Researcher: The target is a Roadblock/LC7 domain-containing protein from Candidatus Altarchaeota: MPESKKESLLRVLKELASIGDIEGSAIVTRDGLLIASDLSADIDAETLAAMSATMVGAAETAVSELKRGTVERVIAEGEQTKLITTGAGPNAVLVSMVNKSANLGLILVEMKRTAHMIEKEME

The starting antibody Fv, with its heavy chain (HC) and light chain (LC) each numbered sequentially, is: VH: QVQLVQSGAEVKKPGASVKVSCKAFGYTFTSYAIHWVRQAPGQGLEWVGWIMPFIGMTNYAQKFQGRVTMTRDTSISTAYMELSRLRSDDTAVYYCARANPDIQGLDIWGQGTMVTVSS VL: DIQMTQSPSSVSASVGDRVTIACRASESVFFLLNWYQQRPGKAPQLLIYAASFLQSGVPSRFSGSGSGTDFTLTINSLQPEDFATYYCQQRLKLPATFGGGTKLEIK

Computed backbone of the complex, before any changes:
């Protein structure tokens, strides 16, 4: 069965979720518009998209002022979860909600691979 | 059953302000962004801005920045758009619309509020 | 801002005709393109999302295609209730701009 680009992105998120310790994930535009999500019903996807884009934008501004390259990822560590963002090309950001106890090294590697796949789908 | 109901038509003079309400029925108000779109008589659709009702975060098109304020009252599931320093070219029907995150489109629209600005 | 250009601005057609409406973006918007129908005196209604997916309740005579910068809305076998103005809208960047509209009139 032919698969649309949107459906391909949804499958990519489902595969990322199979790692465990990822509580949910989403693909958002850099202006905070939701592209695709794999989130539990209790998570407000629209708010997550807007807040994630804001967080990345602020980080990019800060790092640019330091003249030390570009932002690779942003991690916000909460009491129960981590919110991890990584760029997925010039127009998109991959966002994951991750268990506090997660193996962060593995998560970051898999998110980088996933972000590359997203970038390719959005070419 | 799912619907957005807007406040009634308004006639204003240049320089005044108008505040249009948009009440949500039949769905969880805080889970969906509300976009505001206007349409001058005989003209196309123009995006004004959006509000995320859960956190109150907003984004406005640059041409309205400084004149528009979008707010909400989550206790009564109502979004508001206030436009100040009105001019005759603000005469339009103002729509609120719900963004559906599953399809990424404006799937429910209010009936529109005509705002007429005349001397 | 991403400019959305629709053509034609108006079209006259007969019931049963096939009508095609074009929408062009000033830069790639990928599949992030919606189509809306607005009947006279009514609010707009979502027809197609993500370039090609029909919204629930939309008749199968409507279809959308395209990606990147060039998009098409097609109405097969035009019906009297299809008298309306049709708008495309991109949702890659804010402001989420609309095309100028295509008014469909019956001959």
């Amino acid at each position: 069965m032919p698969e649309s680009k949107k459906e391909s992105l949804l499958r990519v998120l489902k595969e990322l979720a199979s790692i465990g310790d990822i509580e949910g994930s989403a693909i958002v535009t850099r202006d905070g518009l939701l592209i695709a999500s794999d989130l539990s019903a209790d998570i407000d996807a629209e708010t997550l998209a807007a807040m994630s884009a804001t967080m990345v934008g602020a980080a990019e501004t800060a790092v640019s002022e330091l003249k030390r390259g570009t932002v690779e990822r942003v991690i916000a560590e909460g009491e129960q979860t981590k919110l991890i963002t990584t760029g997925a090309g010039p127009n998109a950001v991959l966002v994951s909600m991750v268990n506090k106890s997660a193996n962060l090294g593995l998560i970051l590697v898999e998110m980088k691979r996933t972000a590359h796949m997203i970038e390719k789908e959005m070419e | 059953q799912v619907q957005l109901v807007q406040s009634g038509a308004e006639v204003k003079k240049p320089g005044a302000s108008v505040k249009v309400s948009c009440k949500a029925f039949g769905y969880t108000f805080t889970s969906y962004a509300i976009h505001w779109v206007r349409q001058a008589p005989g003209q196309g659709l123009e995006w004004v801005g959006w509000i995320m009702p859960f956190i109150g975060m907003t984004n406005y098109a640059q041409k309205f920045q400084g004149r528009v304020t979008m707010t909400r009252d989550t206790s009564i599931s109502t979004a508001y758009m206030e436009l100040s320093r009105l001019r005759s070219d603000d005469t339009a029907v103002y729509y609120c619309a719900r963004a559906n995150p599953d399809i990424q489109g404006l799937d429910i629209w209010g009936q529109g509020t005509m705002v007429t600005v005349s001397s | 801002d991403i400019q959305m250009t629709q053509s034609p601005s108006s079209v006259s057609a007969s019931v049963g005709d096939r009508v095609t409406i074009a929408c062009r973006a000033s830069e790639s918007v990928f599949f992030l393109l919606n189509w809306y129908q607005q009947r006279p005196g009514k609010a707009p209604q979502l027809l197609i999302y993500a370039a090609s997916f029909l919204q629930s309740g939309v008749p199968s005579r409507f279809s959308g295609s395209g990606s990147g910068t060039d998009f098409t809305l097609t109405i097969n076998s035009l019906q009297p209730e299809d008298f309306a103005t049709y708008y495309c809208q991109q949702r890659l960047k804010l402001p989420a701009t609309f095309g100028g509209g295509t008014k469909l009139e019956i001959k």

Modeller: Every structure here is predicted, and the binding outcomes are computed from those structures rather than measured.

Researcher: What does LC L94A, in CDR-L3, do?

Modeller: It is expected to reduce affinity. The leucine rests against target D31 and L33, and its backbone hydrogen-bonds to D31. With alanine, the complex cannot be modelled reliably. Alanine has the same backbone groups, so the lost side-chain packing is the likely cause.

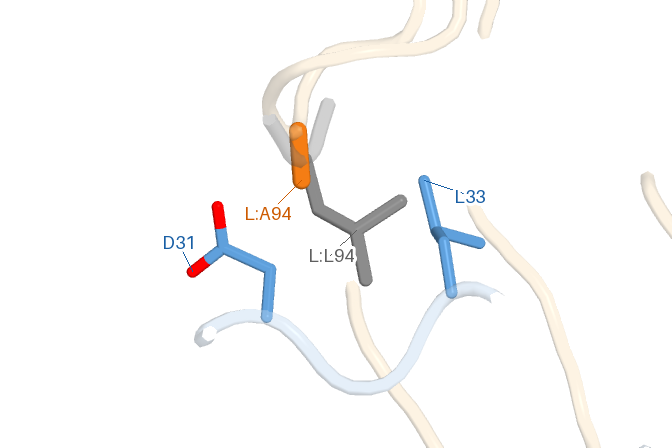
LC L94A beside target D31 and L33, with the old side chain gray, the new one orange and target residues blue. Throughout, dashed lines are the polar contacts of just the one model drawn; the text counts only contacts that most of the models share.

Researcher: And HC S31H, in CDR-H1?

Modeller: Predicted binding is about the same, so the parent stays. Serine and histidine both only graze target D44 and E46. Elsewhere, LC F53 gains contact with target K6, without evident benefit.

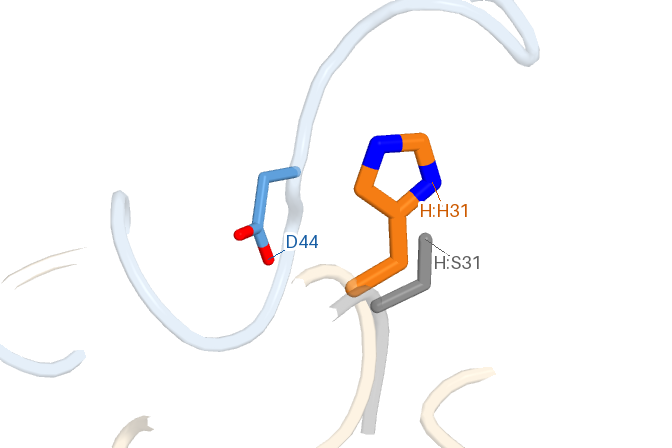
HC S31H near target D44.

Researcher: What about adding a hydroxyl in CDR-L1, with LC F31Y?

Modeller: Affinity is expected to hold steady. Phenylalanine lies against target K5, K6 and L9 on a helix, and I35 on a strand. Tyrosine keeps the helix contacts but loses I35, which suggests that either ring covers enough of this patch. Phenylalanine is retained.

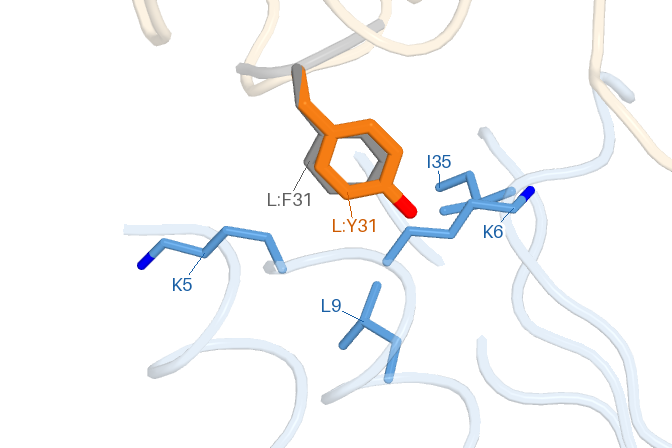
LC F31Y with target K5, K6, L9 and I35.

Researcher: How does the design with HC W50S, in CDR-H2, fare?

Modeller: This mutation is predicted to diminish binding. Tryptophan covers target G32 and L33, whereas the serine design has no dependable placement on the target. A small polar side chain probably cannot replace that broad nonpolar surface.

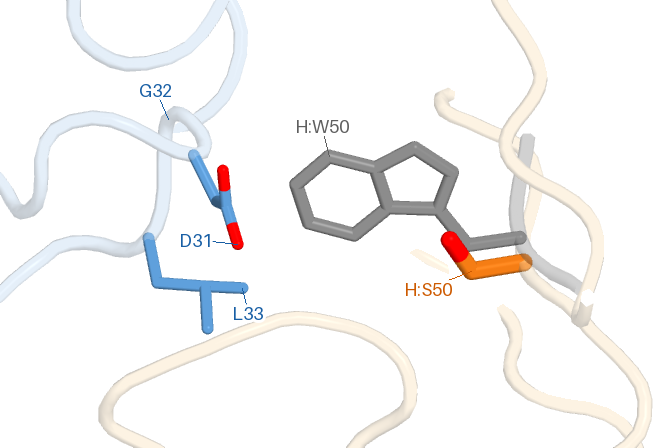
HC W50S with target D31, G32 and L33.

Researcher: What happens with LC F30R, in CDR-L1?

Modeller: Expected affinity falls. The phenylalanine sits against target N91, M122 and E123. Arginine could in principle pair with the glutamate, but no trustworthy bound structure emerges. The site may prefer a flat hydrophobic ring to a flexible charged chain.

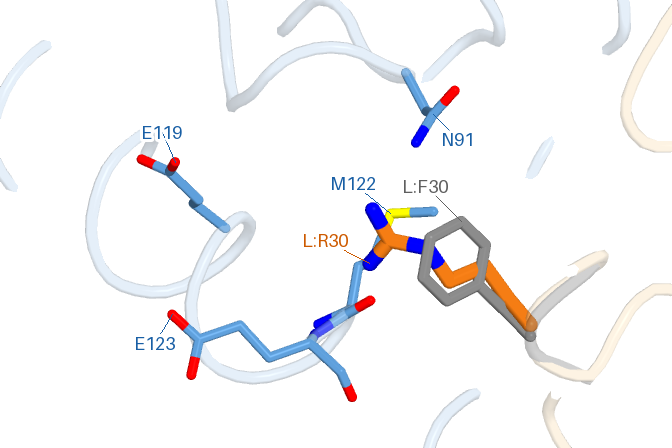
LC F30R overlaid on the parent's pose, with target N91, E119, M122 and E123.

Researcher: And HC F54L, in CDR-H2?

Modeller: It leaves predicted binding essentially unchanged. Phenylalanine only brushes target D44 and T47, while leucine settles against T47. That extra packing seems to be worth little, and the mutation is not kept.

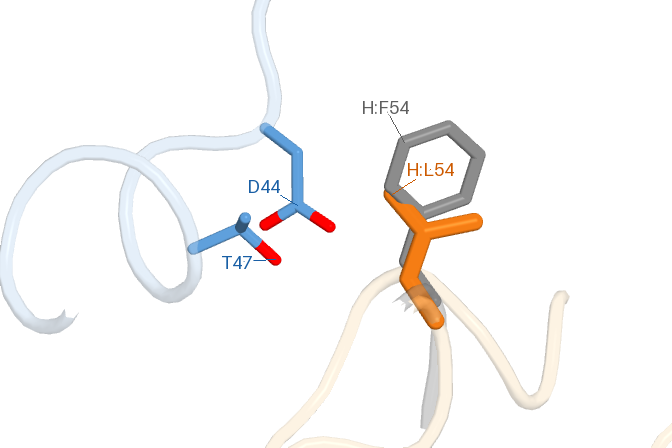
HC F54L beside target D44 and T47.

Researcher: What follows from HC D102M, in CDR-H3?

Modeller: It is predicted to diminish binding. The aspartate makes only marginal contact with target K6, and the methionine design's binding mode is uncertain, so the contacts do not explain the loss. Attraction to the lysine or support for the loop's shape are possibilities.

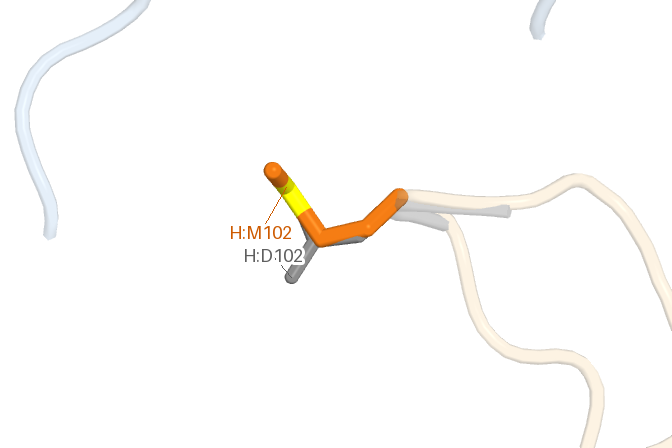
HC D102M overlaid on the parent's pose, with no target residue near enough to be drawn.

Researcher: How about LC R91V, in CDR-L3?

Modeller: This is expected to enhance affinity, and the design becomes the parent. Arginine presses against target L33 and hydrogen-bonds to the backbone of L34, while valine just skims target T29 and L33. Contact is lost, so the gain needs another explanation. Perhaps burying a bulky, charged side chain beside those leucines costs more than its hydrogen bond repays.

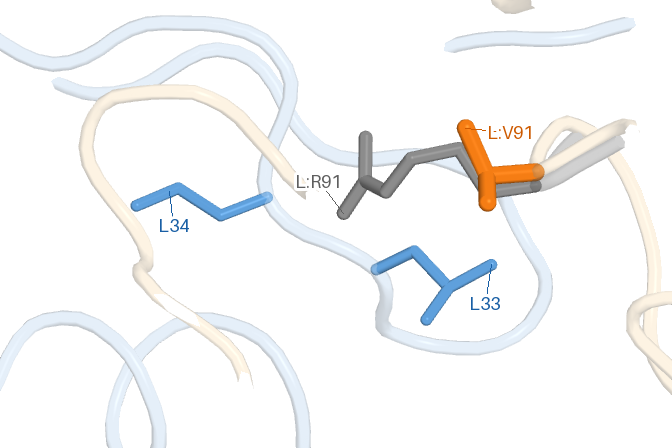
LC R91V with target L33 and L34.

Researcher: On that parent, what does HC M52H do in CDR-H2?

Modeller: Predicted binding drops sharply. Methionine lies against target E46 in the parent, and with histidine there is no convincing model of the complex. A flexible nonpolar chain may fit along this helix in a way that a rigid, more polar ring cannot.

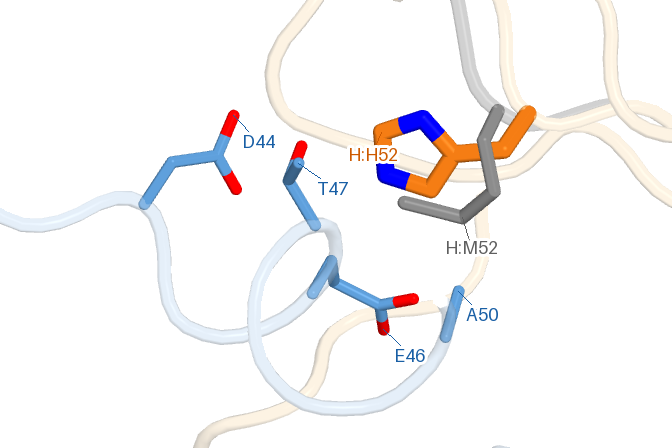
HC M52H with target D44, E46, T47 and A50.

Researcher: And HC Q104W, in CDR-H3?

Modeller: It is expected to reduce affinity greatly. Glutamine nestles against target L34, but the tryptophan design cannot be positioned with confidence. The indole may be too large for the space, and it also removes an amide well suited to hydrogen bonding with exposed backbone.

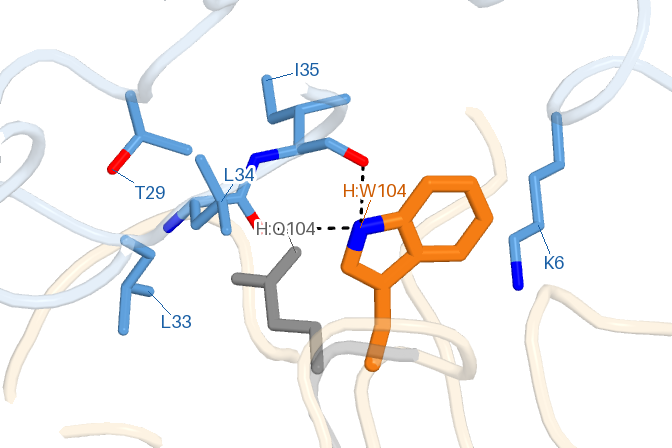
HC Q104W among target K6, T29, L33, L34 and I35.

Researcher: What is the effect of LC K93R, in CDR-L3?

Modeller: No real shift in affinity is predicted, and lysine stays. Both side chains are positive, and both scarcely reach target D31, L33 and N91. LC F53 picks up contact with target K6 here too, again to little effect.

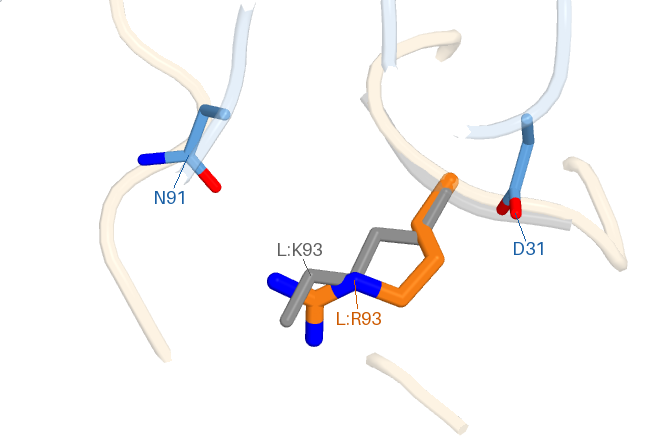
LC K93R near target D31 and N91.

Researcher: Back in CDR-H2, what about HC F54K?

Modeller: It is predicted to boost binding, and it joins LC R91V in the parent. Where phenylalanine hardly meets target D44 and T47, lysine forms a salt bridge with D44. Since leucine's packing at this position makes no clear difference, the complementary charge is probably what helps.

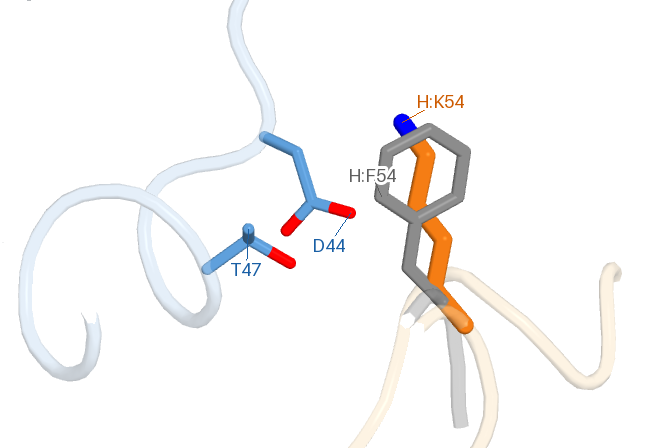
HC F54K beside target D44 and T47.

Researcher: How does LC L94M, in CDR-L3, compare with that parent?

Modeller: Lower affinity is expected. Methionine keeps both the backbone hydrogen bond to target D31 and the packing against D31 and L33, so the contacts leave the decline unexplained. Taken with the alanine result, it suggests that leucine's size and branched shape suit this target loop.

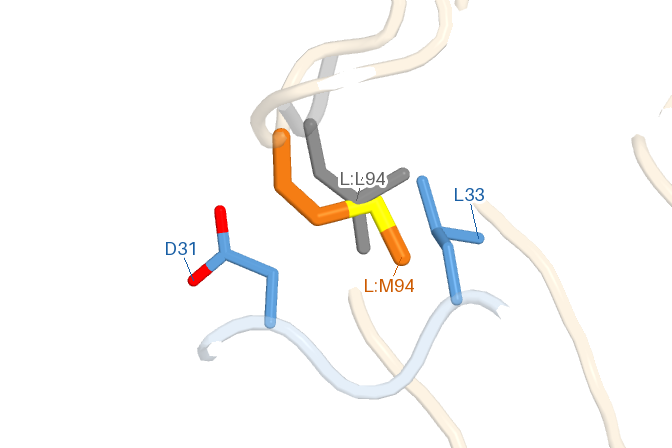
LC L94M with target D31 and L33.

Researcher: And LC F53Y, in CDR-L2?

Modeller: Computed binding stays level, so the parent is unchanged. Phenylalanine contacts target S4, K6 and E7. Tyrosine still lies against S4 and K6, and it hydrogen-bonds to S4 and E7. Those bonds may merely replace ones that the same groups would make with water.

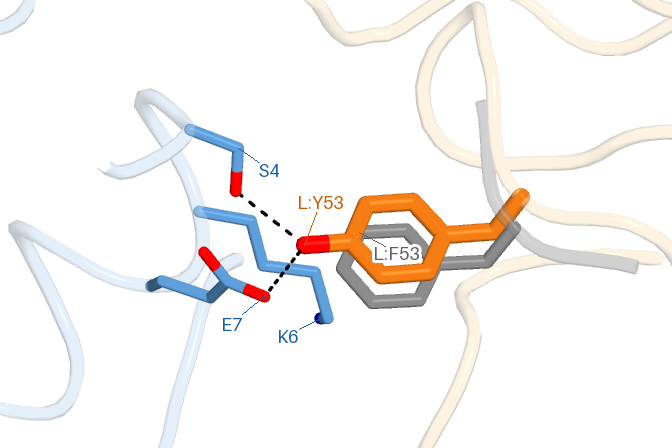
LC F53Y with target S4, K6 and E7.

Researcher: What does HC A99N do in CDR-H3?

Modeller: It is expected to enhance affinity greatly, and it is carried forward. Alanine is almost out of reach of target E46, whereas asparagine hydrogen-bonds to it. The longer amide plausibly gives this acidic residue a partner where the antibody shields it from water. LC L92 also gains a backbone hydrogen bond to target T29, so a subtle resettling of the interface may contribute.

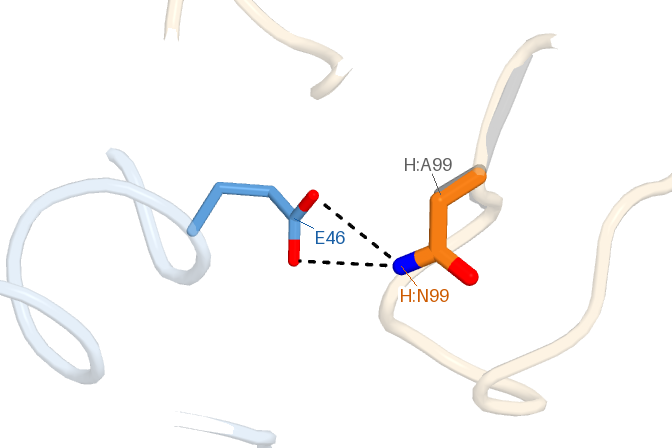
HC A99N beside target E46.

Researcher: What about HC M57F, in CDR-H2?

Modeller: Predicted affinity is much the same, and methionine remains. Both residues lean on target A50 and M51, so this hydrophobic stretch of helix appears to accept either a chain or a ring.

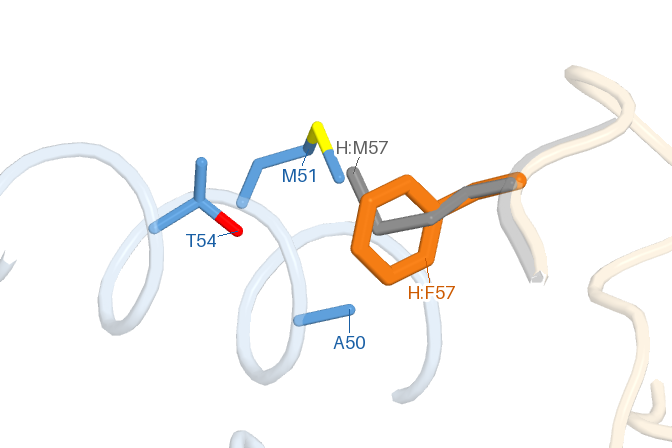
HC M57F with target A50, M51 and T54.

Researcher: Which design ranks highest overall?

Modeller: The one combining LC R91V, HC F54K and HC A99N, which is predicted to bind far better than the starting Fv: VH: QVQLVQSGAEVKKPGASVKVSCKAFGYTFTSYAIHWVRQAPGQGLEWVGWIMPKIGMTNYAQKFQGRVTMTRDTSISTAYMELSRLRSDDTAVYYCARNNPDIQGLDIWGQGTMVTVSS VL: DIQMTQSPSSVSASVGDRVTIACRASESVFFLLNWYQQRPGKAPQLLIYAASFLQSGVPSRFSGSGSGTDFTLTINSLQPEDFATYYCQQVLKLPATFGGGTKLEIK

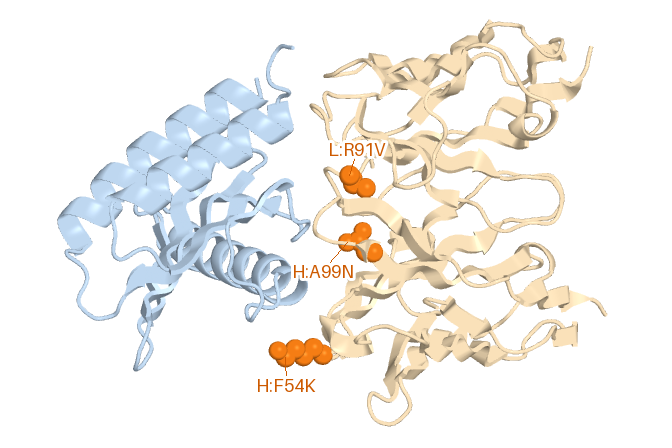
The whole final complex, with the target pale blue, the binder pale orange and side chains that differ from the start as orange spheres.

Researcher: What does this target want from a binder?

Modeller: The predictions favor polar partners for its acidic residues: above all an asparagine at HC 99 for target E46, and also a lysine at HC 54 near target D44. That salt bridge is not evident in the final model, so it is less certain than the E46 hydrogen bond. Alongside them, nonpolar HC M52, I55, M57 and P101 cover the target helix around E46, T47, A50 and M51.

Around target D31 to L34, the favored residues are leucine at LC 94, glutamine at HC 104 and a small neutral valine at LC 91. Tryptophan is preferred to serine at HC 50, although its packing is not prominent in the final model. Aromatic rings serve at LC 30, against target N91, M122 and E123, and at LC 31 and 53, near the target's N-terminus, where phenylalanine and tyrosine do about equally well.

The predictions argue most strongly against histidine at HC 52 and tryptophan at HC 104. They also disfavor arginine at LC 30 or 91, alanine or methionine at LC 94, and methionine in place of HC D102. Added contacts alone do not reliably improve predicted binding, which seems to depend more on matching each side chain's shape and charge to its patch of the target.